# Nanobody design against the WH1 domain of yeast Las17

The site on the WH1 domain of the proline-rich protein Las17, from Saccharomyces cerevisiae, posed a mixed chemical problem. Hydrophobic side chains on its strands lay beside acidic residues and exposed loop backbone, so a binder had to cover greasy surface while keeping nearby polar groups satisfied. All structures and binding effects described here are model predictions, not experimental findings.

Target sequence: LPKASNKIIDVTVARLYIAYPDKNEWQYTGLSGALALVDDLVGNTFFLKLVDINGHRGVIWDQELYVNFEYYQDRTFFHTFEMEECFAGLLFVDINEASHFLKRVQKRERYA

Starting nanobody: QVQLQESGGGLVQPGGSLRLSCAASGFTSDISYMYWVRQAPEKGLEWVSTILIKYGIIYYKDSVKGRFTVSRDNAKNTLYLQMNSLKPEDAAQYYCAAFEYRGRYNAVYRGQGTQVTVSS

Folding the sequences together gives this model.
């Protein structure tokens, strides 16, 4: 995973939630850390990457933002999207960072 | 088919212990992480603990640290939750869940749960 193959567009802090099988029943996954919007220059695509900031600093979860990927603001502090077999939610600590992150995700092609 | 089967619940006195098991089967790719959640009557789902399979790292909810221990038997593909010093607030239906990463495909599975009752 060469450094030159990835461009970090934005970084914030978030917790990962999922809703499965009930779309209205959110459950925390225990996964939290630095949430990055990444331009994968080799794969010519974008990712959300969650990085553990409490020790190992490895990527603990990711999601490709393919061309037709839809990313929603459910609340000022909570963004949602559909994965193939469940719904995911990102709970933000800072609502200003959440707003900035949302704009960057929705306009990500401009930063490539 | 992917299946998660919890077992080991029951009735225990305050201060007692139980060990929950979660047998996983039917997975065709790597499990990225597994976790325990619980639900008491008239309450939402509450996260208890998560294990990151790749790193062998375990996170716990603060209120269970030191009392609960997660472990995994890779040969049996079974997740365990050892619960010690049980309190009335630990009473709940306990669910095991697994996150499976298959390239671009990310899926979560959850079992039917097992009931833990703590009587005074």
């Amino acid at each position: 995973l060469p450094k030159a193959s990835n461009k970090i567009i934005d970084v914030t802090v978030a917790r990962l939630y999922i809703a499965y099988p009930d779309k209205n029943e959110w459950q925390y996954t225990g996964l939290s850390g630095a949430l990055a919007l990444v331009d994968d220059l080799v794969g010519n695509t974008f990712f959300l990457k969650l990085v553990d900031i409490n020790g190992h600093r490895g990527v603990i979860w990711d999601q490709e933002l393919y061309v037709n990927f839809e990313y929603y603001q459910d609340r000022t502090f909570f963004h949602t999207f559909e994965m193939e077999e469940c719904f995911a939610g990102l709970l933000f600590v800072d609502i200003n960072e959440a707003s900035h992150f949302l704009k960057r995700v929705q306009k990500r092609e401009r930063y490539a | 088919q992917v299946q998660l089967q919890e077992s080991g619940g029951g009735l225990v006195q305050p201060g007692g212990s139980l060990r929950l098991s979660c047998a996983a089967s039917g997975f065709t790719s790597d499990i990225s992480y597994m976790y325990w959640v619980r639900q008491a009557p008239e309450k939402g789902l509450e996260w208890v603990s998560t294990i990151l399979i790749k790193y062998g790292i375990i996170y716990y909810k603060d209120s269970v640290k030191g009392r609960f221990t997660v472990s995994r038997d890779n040969a049996k593909n079974t997740l365990y939750l050892q619960m010690n010093s049980l309190k009335p607030e630990d009473a709940a239906q306990y669910y095991c869940a697994a996150f499976e990463y298959r390239g671009r495909y990310n899926a979560v599975y959850r079992g039917q749960g097992t009931q833990v009752t703590v009587s005074s």

Numbering runs sequentially along each chain and follows no antibody scheme. Each trial made substitutions in the incumbent, the best nanobody so far.

## Trial 1

The substitutions were Y to K at position 35 (CDR1), T to S at position 50 (CDR2) and N to K at position 106 (CDR3). The old residues touched, respectively, target I18, the T29 backbone, and D62, Q63 and M83. A large loss was predicted. The nanobody could not be placed reliably, leaving the cause unresolved.

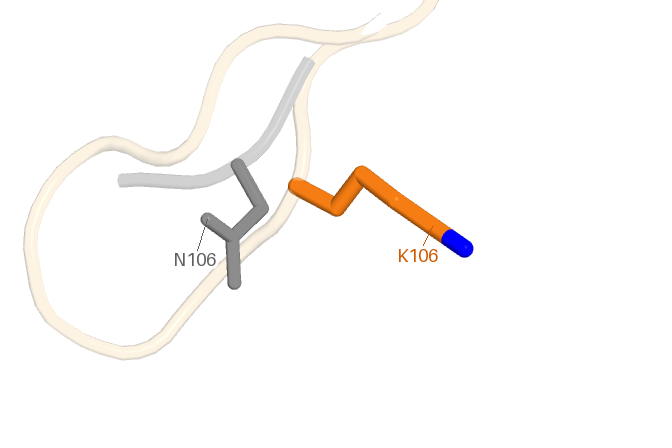
N to K at position 106, old binder overlaid on the new pose, with the old side chain gray, the new orange, and no target residue (otherwise blue) near enough to draw. These views use one predicted model apiece and draw its polar contacts as dashes; only those that persist from model to model count as bonds in the text.

## Trial 2

Y to S at position 35 accompanied two CDR3 substitutions, F to K at position 99 and R to F at position 104. On the target, the tyrosine had contacted I18, the phenylalanine W61 and M83, and the arginine E64 and Y66. The combination was expected to reduce affinity sharply. No dependable pose emerged; placing a charge against hydrophobic surface may have contributed.

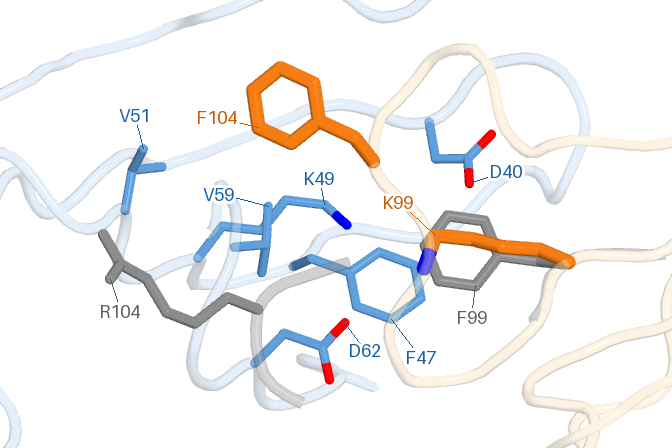
F to K at position 99 and R to F at position 104, overlaid on the new pose near target F47, V59 and D62.

## Trial 3

CDR3 received Y to K at position 101 and Y to R at position 105, whose tyrosines only grazed target D62 and E84. The pair was predicted to boost binding and was carried forward. Binder K101 formed a salt bridge with target D62 and hydrogen-bonded to its backbone, while R105 paired with target E84. Charge complementarity probably helped, although neither substitution was isolated.

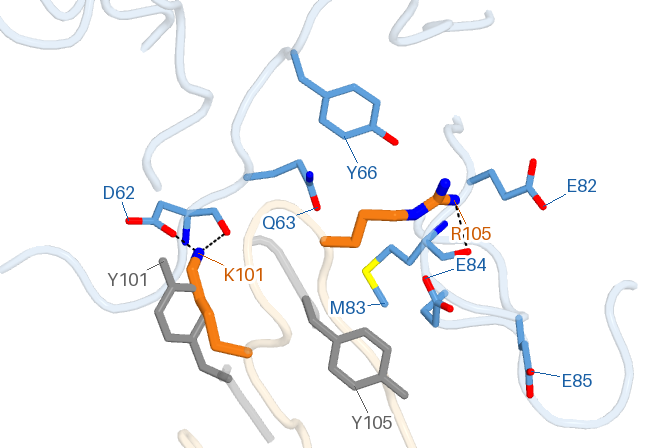
Y to K at position 101 and Y to R at position 105, near target D62 and E84.

## Trial 4

I to N at position 57 (CDR2) replaced a contact with target H56, and R to I at position 104 replaced the salt-bridge partner of target E64. The result was a predicted loss. Binder N57 scarcely reached target H56, and I104 still met target E64 and Y66, but the salt bridges to target E64 and E84 disappeared. These contacts did not single out a cause.

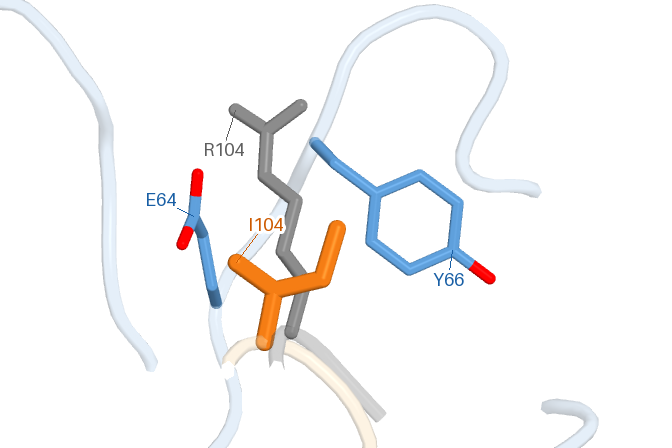
R to I at position 104, beside target E64 and Y66.

## Trial 5

F to M at position 99 and R to S at position 104 altered the residues facing target W61 and M83, and E64 and Y66. Predicted binding was essentially unchanged, so the incumbent stayed. Binder M99 retained target M83, and S104 hydrogen-bonded to target E64, suggesting that neither the ring nor the charge was essential.

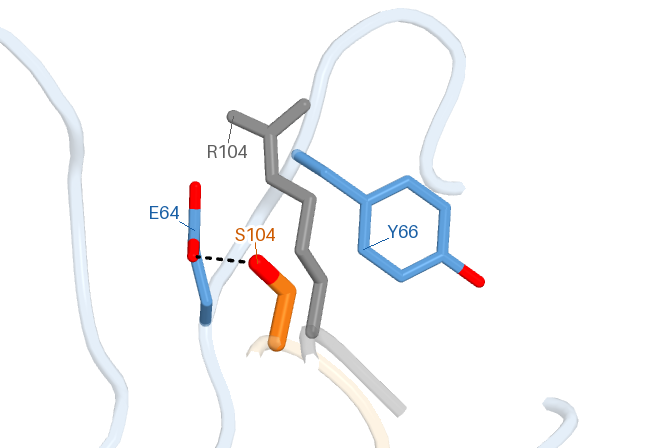
R to S at position 104, beside target E64 and Y66.

## Trial 6

This trial combined T to H at position 50, Y to S at position 59 (CDR2) and R to Y at position 105. Their respective target partners had been the T29 backbone, D52 and E84. Together they were predicted to diminish binding. The pose shifted: binder H50 bonded to the target Y28 backbone, S59 lost target D52, and Y105 met target E84 without a salt bridge. Extra bulk at position 50 may have displaced the nanobody.

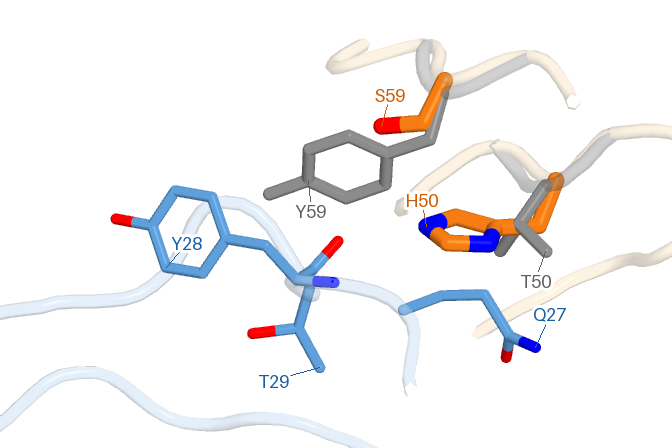
T to H at position 50 and Y to S at position 59, overlaid on the new pose near target Q27, Y28 and T29.

## Trial 7

Y to L at position 35 and T to F at position 50 replaced hydrogen-bond partners of target Q27 and T29, while Y to L at position 109 (CDR3) replaced a residue brushing target Y20. The set was expected to reduce affinity. In a different pose, binder F50 lay against target Q27 and Y28, and both leucines made little or no contact. The lost hydrogen bonds had plausibly helped orient the nanobody.

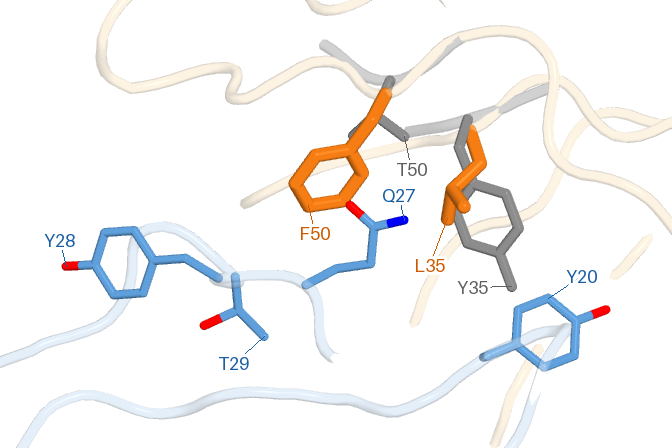
T to F at position 50 and Y to L at position 35, overlaid on the new pose near target Y20, Q27 and Y28.

## Trial 8

CDR3 took R to K at position 104, R to L at position 105 and A to R at position 107. The first position had engaged target Q63, E64 and Y66, and the others target E84. Expected affinity held level, and nothing was kept. Lysine preserved its predecessor's contacts, leucine met target Y66, and binder R107 paired with target E85, perhaps trading one salt bridge for another.

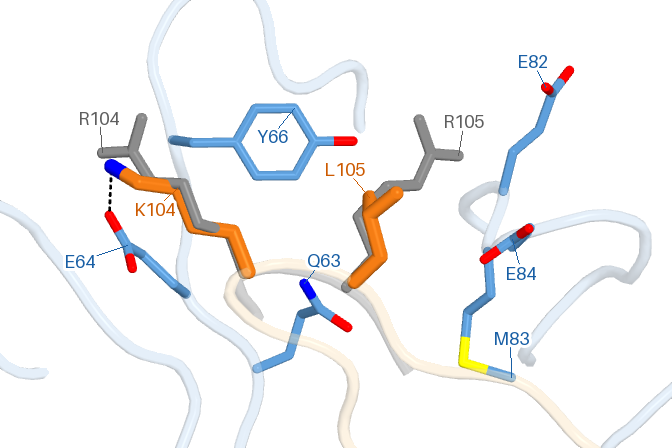
R to K at position 104 and R to L at position 105, near target E64, Y66 and E84.

## Trial 9

Y to F at position 33 (CDR1) came with F to I at position 99. The tyrosine had rested on target L31, and the phenylalanine on target W61 and M83. A large predicted gain made this the incumbent. Binder F33 covered target L16, T29 and L31, I99 only skimmed target I18, and V108 reached target Y20. Removing a hydroxyl probably suited the leucine patch, and less bulk at position 99 may have eased the fit, but their shares were unknown.

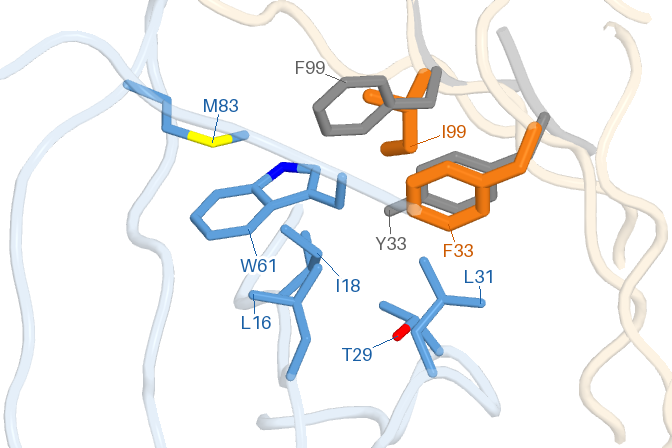
Y to F at position 33 and F to I at position 99, near target L16, I18, L31 and W61.

## Trial 10

Y to N at position 55 (CDR2) joined R to N at position 104 and R to V at position 105. The tyrosine had contacted target H56 and the V59 backbone, and the arginines had paired with target E64 and E84. No appreciable change was predicted, and the incumbent stood. Binder N104 kept a main-chain bond to target Q63, while the other two largely disengaged, suggesting that the lost contacts were dispensable.

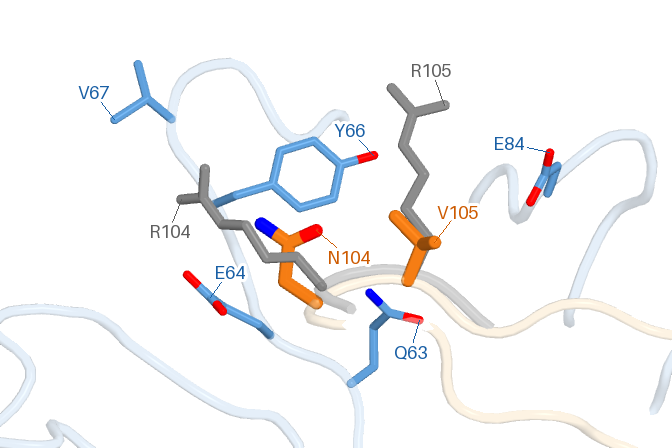
R to N at position 104 and R to V at position 105, near target Q63, E64 and E84.

## Trial 11

Y to T at position 55 and R to K at position 105 changed the partners of target H56 and V59, and Y66 and E84. The pair was predicted to be neutral and was dropped. Threonine grazed target H56, and lysine retained only target Y66. The salt bridge to target E84 apparently added little.

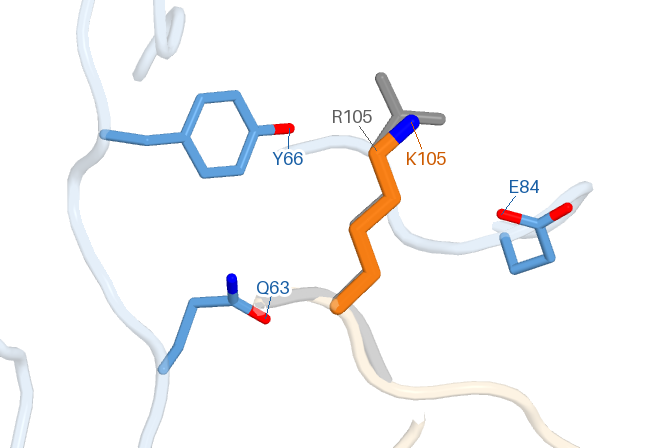
R to K at position 105, near target Q63, Y66 and E84.

## Trial 12

K to N at position 101 replaced the salt-bridge partner of target D62, and N to D at position 106 replaced a side chain hydrogen-bonded to target Q63 and the D62 backbone. A slight predicted loss followed. All those bonds vanished, although binder D106 still engaged target M83 and the E84 backbone. More negative charge probably suited this acidic edge poorly.

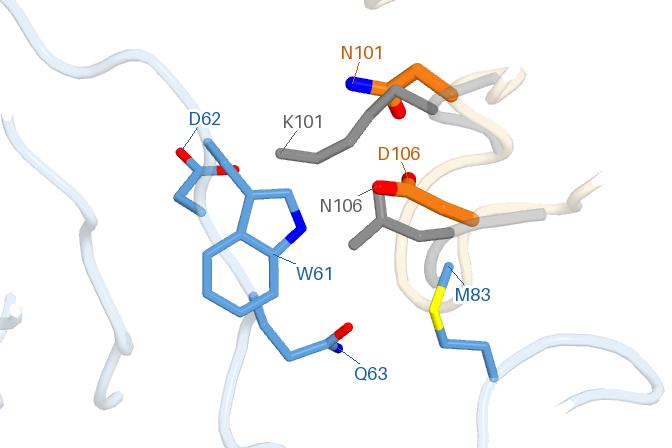
K to N at position 101 and N to D at position 106, near target D62, Q63 and M83.

## Trial 13

The CDR3 substitutions were R to H at position 102, R to M at position 104 and N to H at position 106. The old residues had, respectively, brushed target E84, paired with E64, and engaged D62, Q63, M83 and E84. Predicted affinity hardly moved, leaving the incumbent in place. Binder H102 hydrogen-bonded to target E84, M104 kept its bond to target Q63, and H106 added target W61. Preserved bonds to the target backbone may explain the tolerance.

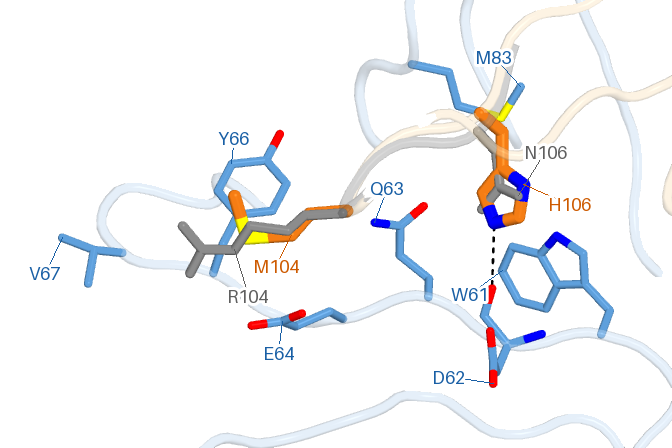
N to H at position 106 and R to M at position 104, near target W61, D62 and E64.

## Trial 14

T to I at position 28 (CDR1) accompanied I to T at position 57 and I to V at position 99. The first had no stable partner, the second contacted target H56, and the third skimmed target I18. This set was expected to enhance affinity and became the incumbent. Binder I28 and T57 made no lasting contact, and V99 still only skimmed target I18, so the contacts did not explain the gain.

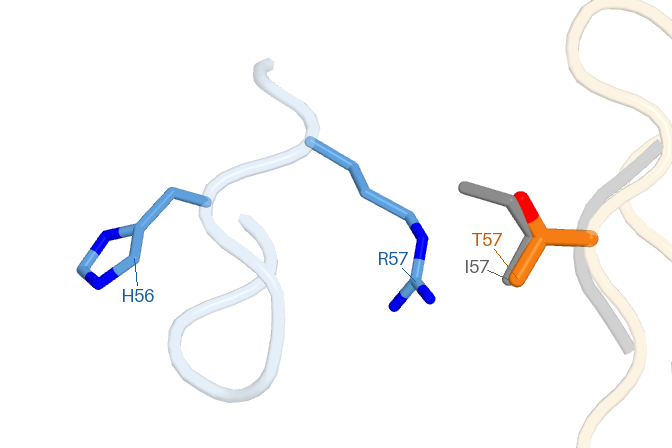
I to T at position 57, near target H56 and R57.

## Trial 15

N to H at position 106, facing target D62, Q63, M83 and E84, came with V to Y at position 108 (CDR3), facing target I18, Y20 and C86. With neither gain nor loss predicted, both were set aside. Histidine added target W61, and tyrosine kept valine's contacts while bonding to target Q27. Lost framework contacts with target E25 may have offset these additions.

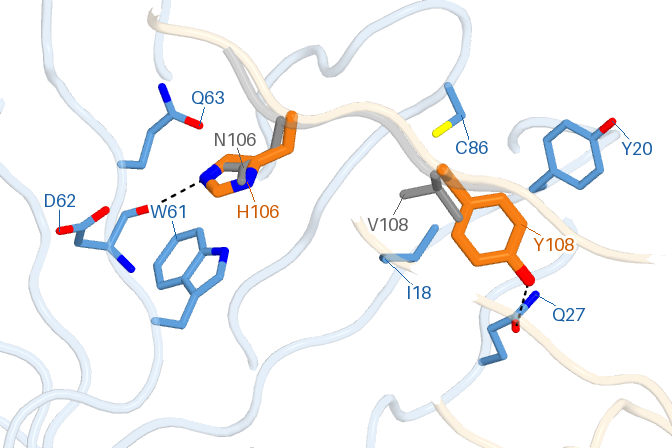
N to H at position 106 and V to Y at position 108, near target Y20, Q27 and W61.

## Trial 16

This trial made F to S at position 33, A to Y at position 97 (CDR3) and R to Y at position 104. The old residues had covered target L16, T29 and L31, grazed Q27, and paired with E64, respectively. The changes were predicted to diminish binding greatly. Binder S33 hardly reached target L31, while Y97 took over target Q27 from binder Y35. Uncovering the leucine patch and crowding that glutamine were both plausible causes.

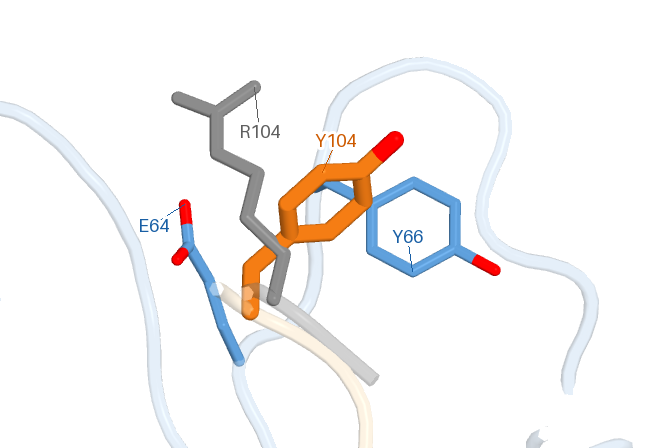
R to Y at position 104, beside target E64 and Y66.

## Trial 17

K to E at position 54 (CDR2), which lacked a stable partner, joined V to Y at position 108, over target I18, Y20 and C86. Expected affinity stayed similar, and the incumbent remained. Glutamate found no partner, and tyrosine again bonded to target Q27 as contacts with target E25 disappeared, apparently an even exchange.

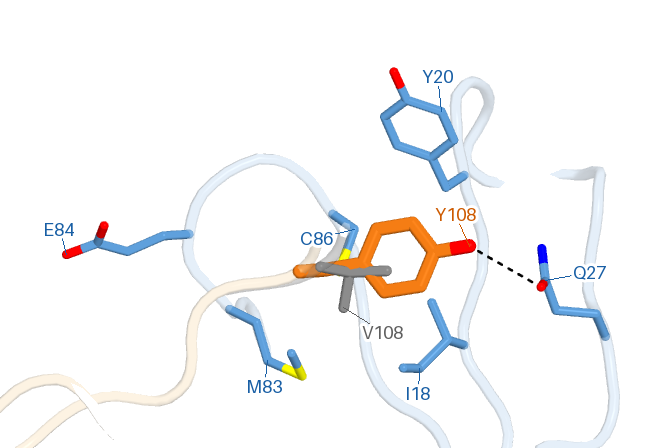
V to Y at position 108, near target I18, Y20, Q27 and C86.

## Trial 18

L to M at position 52 (CDR2) and R to K at position 102 replaced residues resting on target I60 and brushing target E84. Binding was predicted to stay much the same, so neither was retained. Methionine spanned target L31 and I60, while lysine remained marginal. Both probably preserved the chemistry already present.

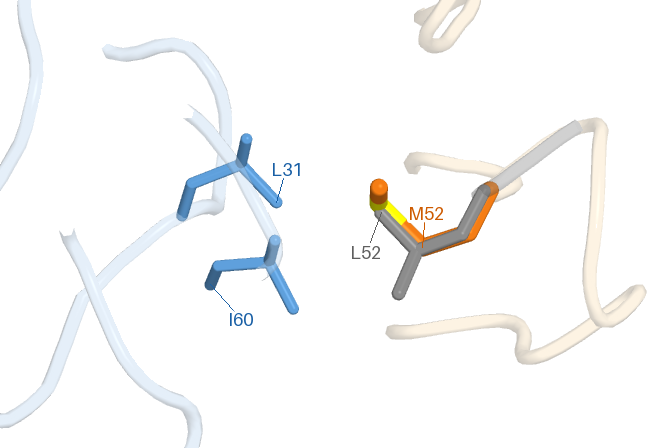
L to M at position 52, beside target L31 and I60.

## Trial 19

K to R at position 101 changed the partner of target D62, and R to G at position 105 that of target Y66, M83 and E84. The prediction was a near tie, and the incumbent was kept. Binder R101 maintained the salt bridge, while G105 only grazed target Q63. Charge at position 101 therefore seemed more useful than a side chain at 105.

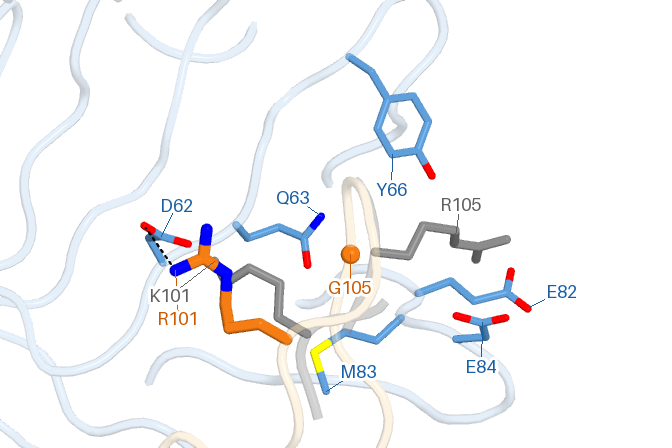
K to R at position 101 and R to G at position 105, near target D62, Y66 and E84.

## The resulting design

The best design came from trial 14, with a confidently modelled interface and a large predicted gain over the start. It carried I28, F33, T57, V99, K101 and R105, accumulated in trials 3, 9 and 14.

Final nanobody: QVQLQESGGGLVQPGGSLRLSCAASGFISDISFMYWVRQAPEKGLEWVSTILIKYGTIYYKDSVKGRFTVSRDNAKNTLYLQMNSLKPEDAAQYYCAAVEKRGRRNAVYRGQGTQVTVSS

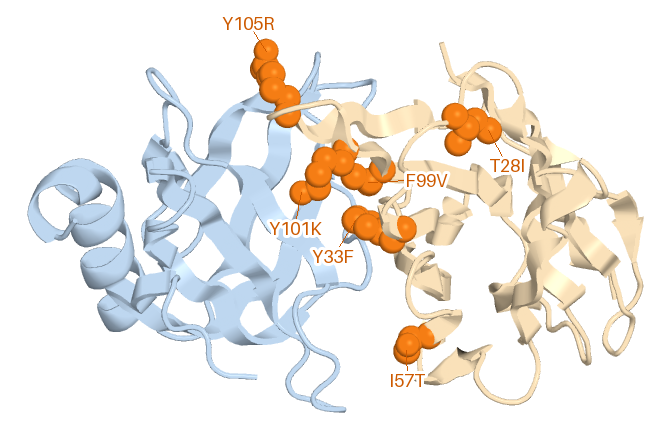
The final complex, with the target pale blue, the binder pale orange and side chains differing from the start as orange spheres.

## What this target wants from a binder

Because substitutions always came in groups, preferences at single positions remained inferences. The predictions favored a hydrophobic ring at binder position 33 over target L16 and L31, together with a compact aliphatic residue at position 99. Binder positions 52 and 108 supplied hydrophobic cover for target I60 and for I18, Y20 and C86, with some freedom of shape.

Along the acidic edge, the predictions favored K or R at binder position 101 opposite target D62, and N or H at position 106 to bond with the target backbone. Binder positions 104 and 105 could give up their salt bridges with little predicted effect.

The favored designs also kept binder Y35, T50 and Y59, hydrogen-bonded to target Q27, T29 and D52. Combinations to avoid, on these predictions, included serine at binder position 33, replacement of Y35, bulky rings at 50 or 97, and charged residues at 99 or 106.